# Shaping a nanobody against a QdtA cupin protein

The target is a sugar 3,4-ketoisomerase QdtA cupin domain-containing protein from Bacteroidota.

Target sequence: MNTMVRITPLDPVGNDERGYTCEYFHERMGRHLVIFRKAGTISGNHYHKGLSLTKSPEILILLSGQATLRYGNIQEPKIASIDIIVPSKIEIDAYVWHEIVTITDCTFIELGSLSEHAADTFRV

Starting nanobody, numbered sequentially along the chain: QVQLQESGGGLVQPGGSLRLSCAASGSISGLNIMGWYRQAPGKQRELVAAITSGGITNYADSVKGRFTISRDNAKNTVYLQMNSLKPEDTAVYYCTAVNFRRAAEYWGQGTQVTVSS

The two are predicted to dock like this:
Amino acid sequence: MNTMVRITPLDPVGNDERGYTCEYFHERMGRHLVIFRKAGTISGNHYHKGLSLTKSPEILILLSGQATLRYGNIQEPKIASIDIIVPSKIEIDAYVWHEIVTITDCTFIELGSLSEHAADTFRV
Amino acid sequence: QVQLQESGGGLVQPGGSLRLSCAASGSISGLNIMGWYRQAPGKQRELVAAITSGGITNYADSVKGRFTISRDNAKNTVYLQMNSLKPEDTAVYYCTAVNFRRAAEYWGQGTQVTVSS
């Protein structure tokens, strides 16, 4: 099924009283972002046109915390919301408006650079 | 707060036409996109047509060539001209609108369209 976003939980490959270990796969090379966001903040309120390869789709990994993804195709009059299970890979297609609302402090990795993000970020 | 008021629904014979209207009122600045969803009994709600403030349209395949969406930005009103109506078009039609800056989605109460002999 083609959706605007895809949330893929990272199942543990190891889990004990100390915590868990998960894996994710990616082929994106170069600079990536490590992102911290305080609880109760909103990030995004934008979309990407896929001008950068790292925005077709945008890929984030939620490493810790609790967050909600709100999203909608900029040509459809509907906004959807999904709570993100941690840890998860988050894929967001081009031309999908989105924002992330943190419930707790959160840490993400974005598989792309700040310059690629800046060159391909638009408000509706 | 935004209110969406639909009008123009009703009973029509197959092959007939109806024109739906939806007027937005209240805090109406920044409605980036307006449109119509429909839901027939026992079916999932589906997008029918949408139009951006810049006039870009999007139609479900099942209505292309028969339905036309248009928008009067000055009145914040969206219209759906429905021609060549078929029994499978029978549904409740909901007006919707989105203001992306406010991350807000608005829905009307729905208007019944029935296509029957």

All structures and binding effects described here are computed predictions rather than laboratory measurements.

## Around the target's P77

The first variant, M34K in the nanobody's CDR1, ranks better than the starting design and becomes the baseline. Methionine only grazes the target's P77, and lysine does the same. The change puts a positive charge on a similarly long, flexible side chain, but the contacts do not explain the gain.

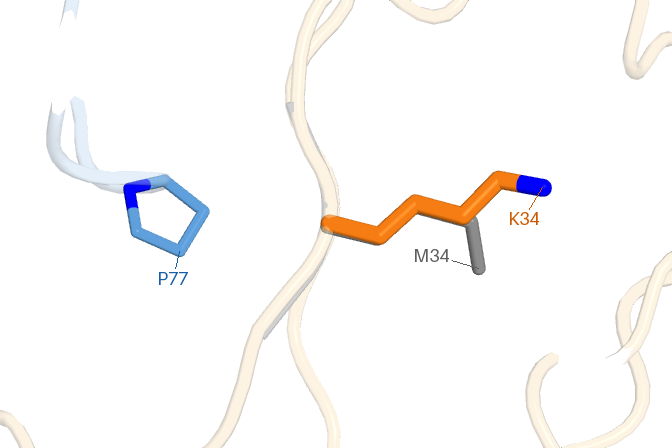
M34K beside target P77, with the old side chain in gray, the new one in orange and the target in blue. Throughout, dashed lines are the polar contacts of just the one model drawn; a bond that most other predictions lack is treated as absent in the text.

With K34T at the same position, computed binding goes down, so lysine stays. Threonine still brushes P77, but the binder's T96 loses a hydrogen bond to that proline's backbone. Position 34 may therefore act indirectly, by influencing how its neighbors sit.

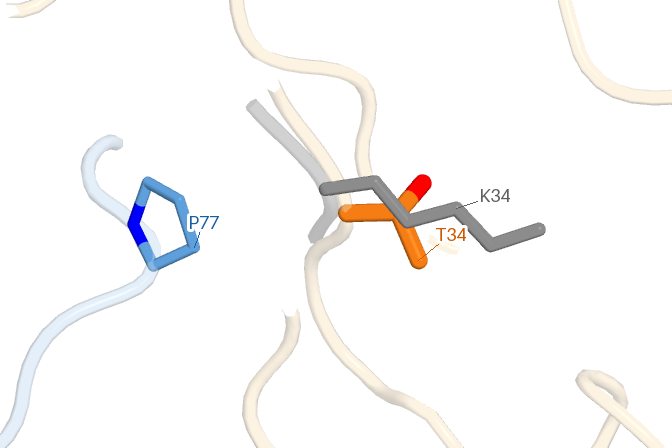
K34T beside target P77.

A50Y, in CDR2, ranks far worse. Alanine's methyl group rests against the target's P77, whereas the tyrosine variant cannot be placed on the target with confidence. A large aromatic ring probably needs more room than this spot offers.

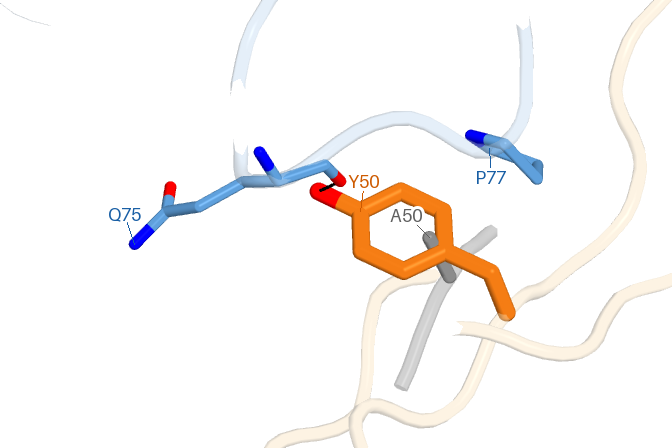
A50Y with target residues Q75 and P77.

I33M/V98A alters CDR1 and CDR3 together, and the predicted effect is strongly negative. In the baseline, I33 lies along the target's Q75, E76 and P77, while V98 covers P77, K78 and I79. The variant yields no reliable complex. Methionine is more flexible than isoleucine and alanine offers less surface than valine, so either change could loosen the hold on this loop.

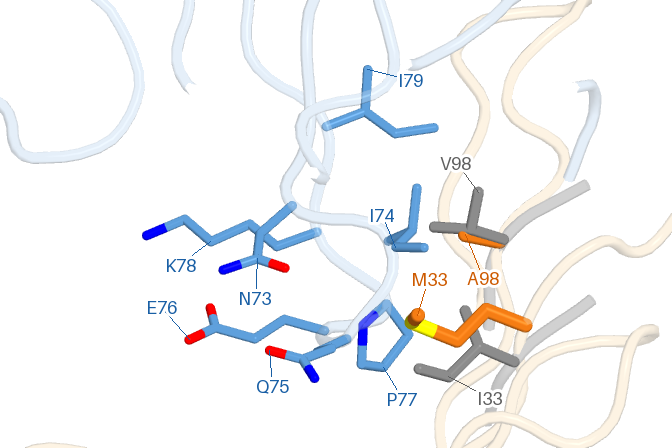
I33M/V98A with the target stretch from N73 to I79.

## CDR1, CDR3 and the surface around the target loop

N32Y/E105T is predicted to bind much more weakly. The binder's N32 sits against the target's terminal V124, and E105 in CDR3 hydrogen-bonds to the backbone of target I79. After the changes, the binding arrangement is uncertain. Tyrosine might crowd the terminus, or the shorter threonine might fail to reach the backbone, but this pair cannot separate the two.

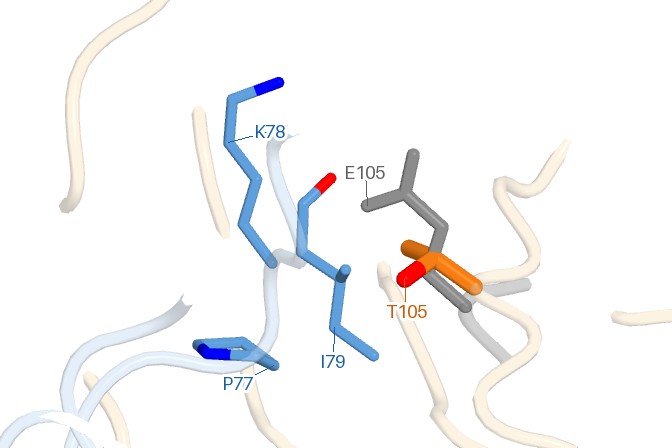
E105T overlaid on the baseline pose, with target P77, K78 and I79.

Computed binding falls sharply with G35I in CDR1. Glycine makes only glancing contact with the target's P77, and no convincing complex emerges with isoleucine. Since glycine has no side chain, its value here may be the space it leaves for the proline and nearby binder residues.

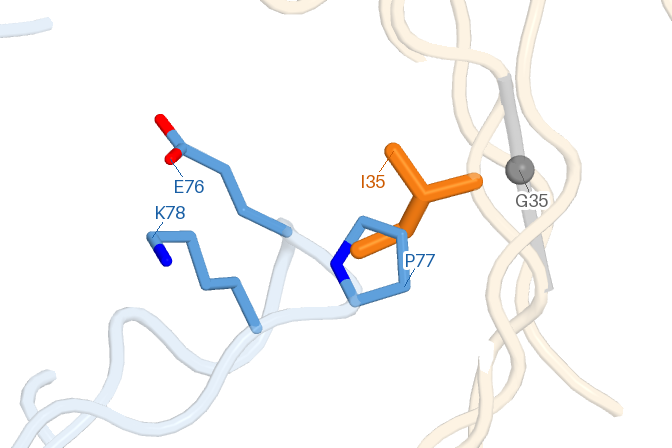
G35I overlaid on the baseline pose, near target E76, P77 and K78.

A103R, in CDR3, also ranks far below the baseline. Alanine nestles against the target's W97 while its backbone hydrogen-bonds to the target's R70. The arginine variant has no dependable placement. A long, positive side chain could crowd the tryptophan or be repelled by R70.

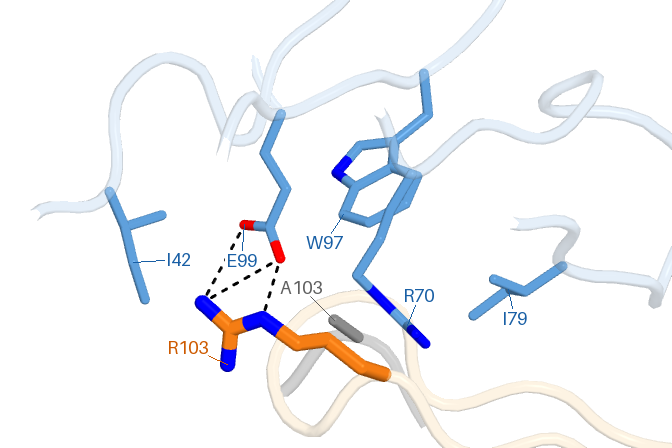
A103R among target residues I42, R70, I79, W97 and E99.

For N32S/A104E, the predicted effect is positive, and both changes join K34 in the baseline. The smaller serine makes less contact with target V124 than asparagine did, and glutamate at CDR3 position 104 skims target I79 just as alanine did. Elsewhere, the binder's W107 now leans on the target's K78. A subtle shift in fit may be responsible, though neither change can be credited alone.

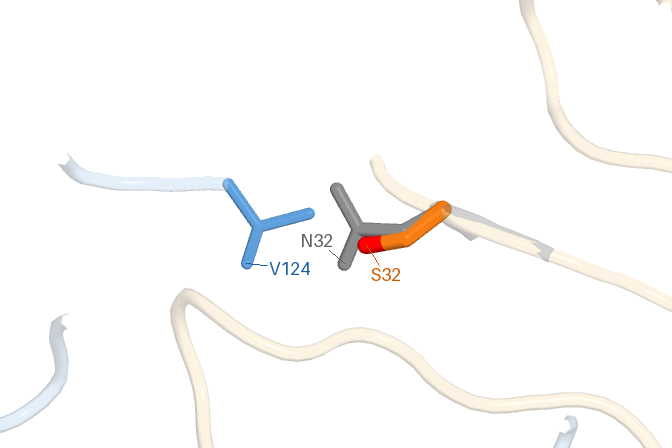
N32S beside target V124.

## Along the target loop from I74 to I79

V98K sends computed binding steeply down. Valine gives CDR3 a compact hydrophobic surface against the target's P77, K78 and I79, and with lysine the modelled complex becomes unreliable. Burying a charge among these side chains is likely to be costly, particularly near the target's own lysine.

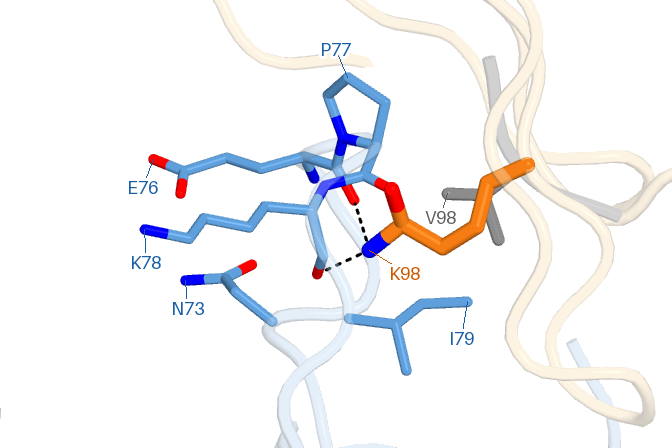
V98K with target N73, E76, P77, K78 and I79.

Back in CDR2, A50H is predicted to bind far more weakly. Alanine's close fit against target P77 gives way to an uncertain arrangement. Histidine is smaller than tyrosine, but it too puts a rigid ring where there may be room for little more than a methyl group.

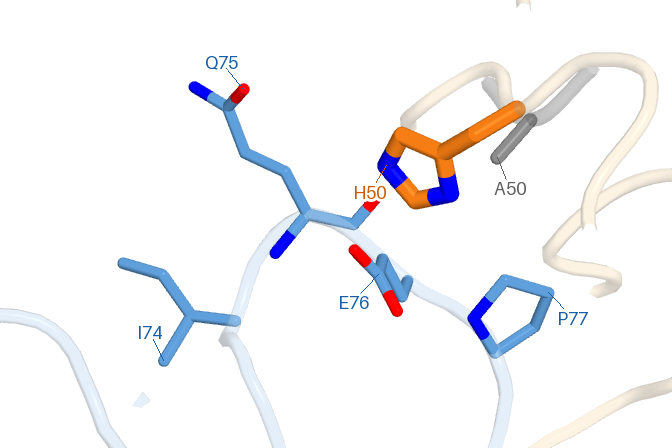
A50H overlaid on the baseline pose, with target I74 through P77.

I33V, in CDR1, is predicted to bind more tightly and is carried forward. Valine is one carbon smaller than isoleucine, yet keeps the contacts with target Q75, E76 and P77. The binder's T52 now settles against Q75, while its N58 loses a hydrogen bond to the Q75 backbone and its W107 loses the contact with K78. The trimmed side chain may let the loop seat more comfortably, enough to outweigh those losses.

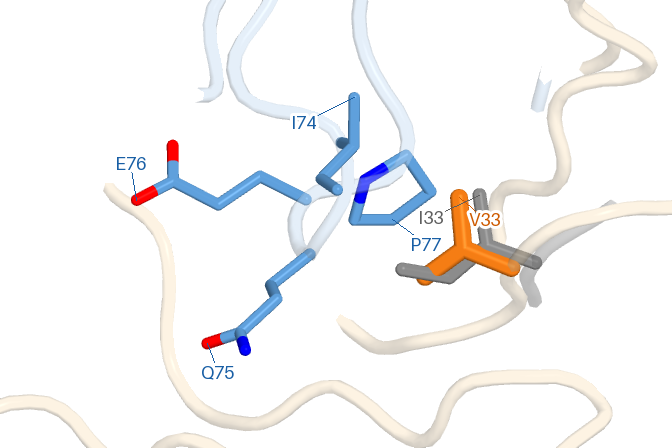
I33V with target I74, Q75, E76 and P77.

T52L/F100V, spanning CDR2 and CDR3, ranks far worse than this new baseline. T52 meets the target's Q75, and F100 spreads across a hydrophobic patch of target I74, I79, W97 and V124. The variant gives no trustworthy structure of the complex. Valine probably cannot span the patch as an aromatic ring does, although the bulkier leucine at 52 could also be responsible.

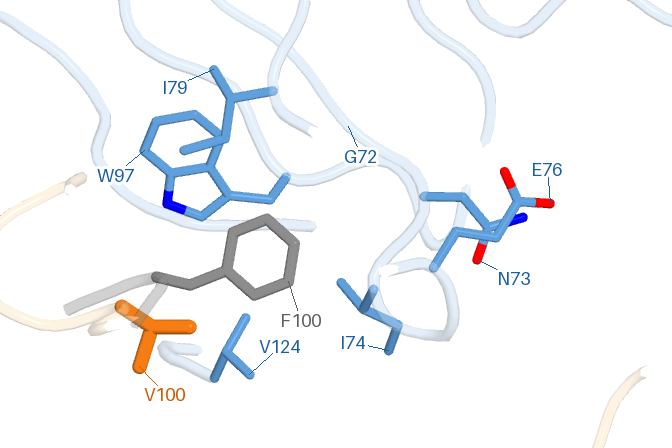
F100V overlaid on the baseline pose, with target residues including I74, I79, W97 and V124.

The predicted effect of A50V is strongly negative. Valine still lies against the target's P77, as alanine does, so keeping a contact is no guarantee of a good fit. Together with the tyrosine and histidine variants, this suggests a tight size limit that even two extra methyl groups exceed.

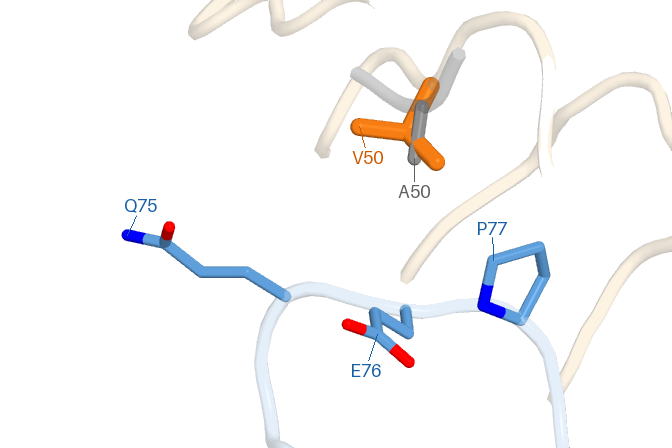
A50V beside target Q75, E76 and P77.

## Contacts across the three CDRs

With A103D in CDR3, computed binding drops a long way. Alanine contacts target W97 and makes the backbone hydrogen bond to R70, while the aspartate variant finds no well-defined position. An acid might seem a natural partner for R70, but both charges now fare badly here. The likelier need is a small, nonpolar group beside the tryptophan.

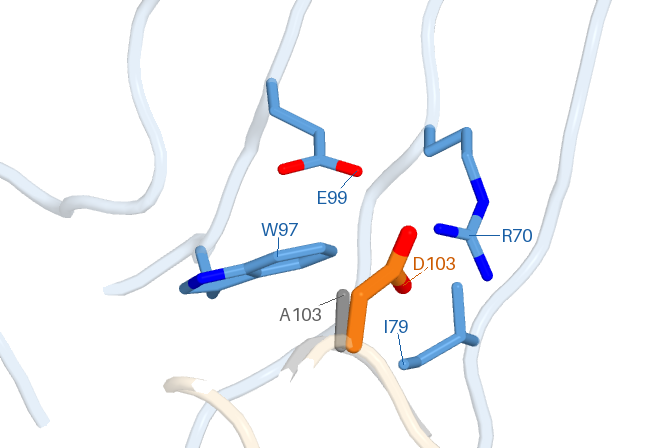
A103D overlaid on the baseline pose, with target R70, I79, W97 and E99.

K34I, in CDR1, leaves predicted binding essentially unchanged, and the baseline keeps lysine. Both residues make only faint contact with target P77. Because isoleucine does about as well, a positive charge seems unnecessary, and the direct contacts do not reveal why methionine and threonine rank worse than lysine.

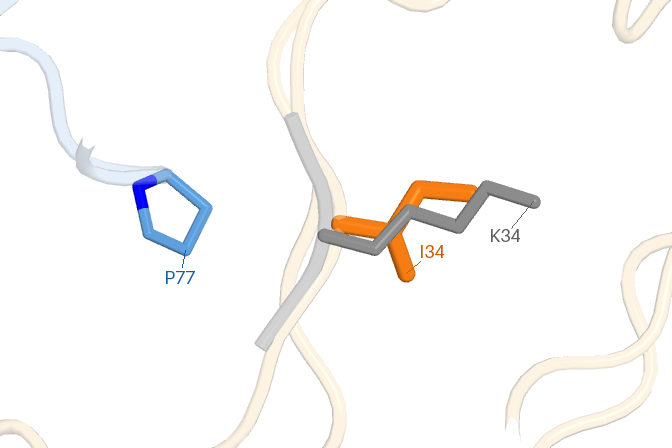
K34I beside target P77.

T52H, in CDR2, ranks much worse, so threonine stays. Threonine fits against the target's Q75, whereas histidine gives up that contact and only brushes I74. Its ring is probably too bulky to take threonine's place along the loop.

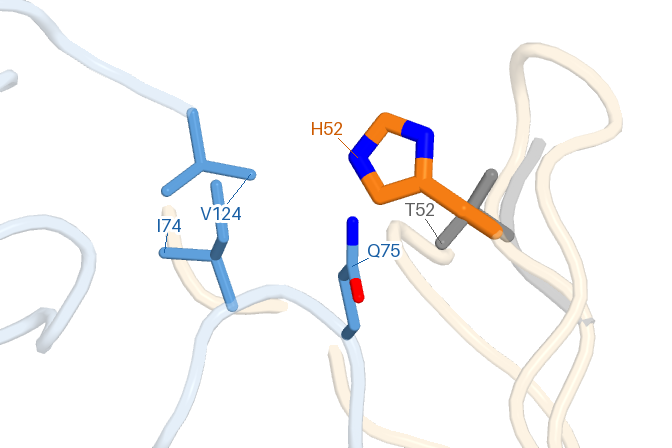
T52H with target I74, Q75 and V124.

## What this target wants from a binder

The best design is N32S/I33V/M34K/A104E. It ranks far better than the starting nanobody, and its interface is predicted with confidence.

Final sequence: QVQLQESGGGLVQPGGSLRLSCAASGSISGLSVKGWYRQAPGKQRELVAAITSGGITNYADSVKGRFTISRDNAKNTVYLQMNSLKPEDTAVYYCTAVNFRRAEEYWGQGTQVTVSS

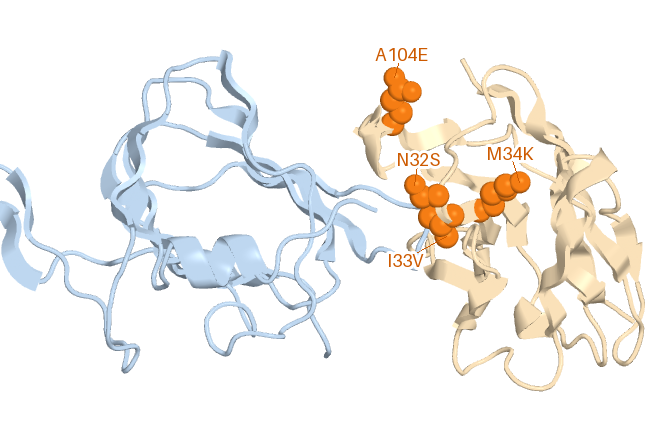
The whole final complex, with the target in pale blue, the binder in pale orange and side chains that differ from the start as orange spheres.

The predictions favor a close-fitting cradle for the target loop from I74 to I79. The binder's V33, Y37, A50, T96 and V98 surround P77, while L47 meets E76 and T52 meets Q75. Compact side chains suit this cradle: valine at 33 and 98, alanine at 50, threonine at 52 and glycine at 35.

Beside it, the favored designs keep an aromatic F100 on the target's hydrophobic patch and a small A103 against W97. Hydrogen bonds link the binder's T96 and E105 to the target backbone at P77 and I79, and the binder backbone at R101 and A103 to target N45 and R70. The case for F100 and E105 rests on their contacts and on paired changes, so it is less direct.

The predictions argue against added bulk at 35, 50 and 52, and against charged replacements at 98 and 103. The gains in computed binding come instead from changes at lightly contacting positions and from one small trim within the cradle.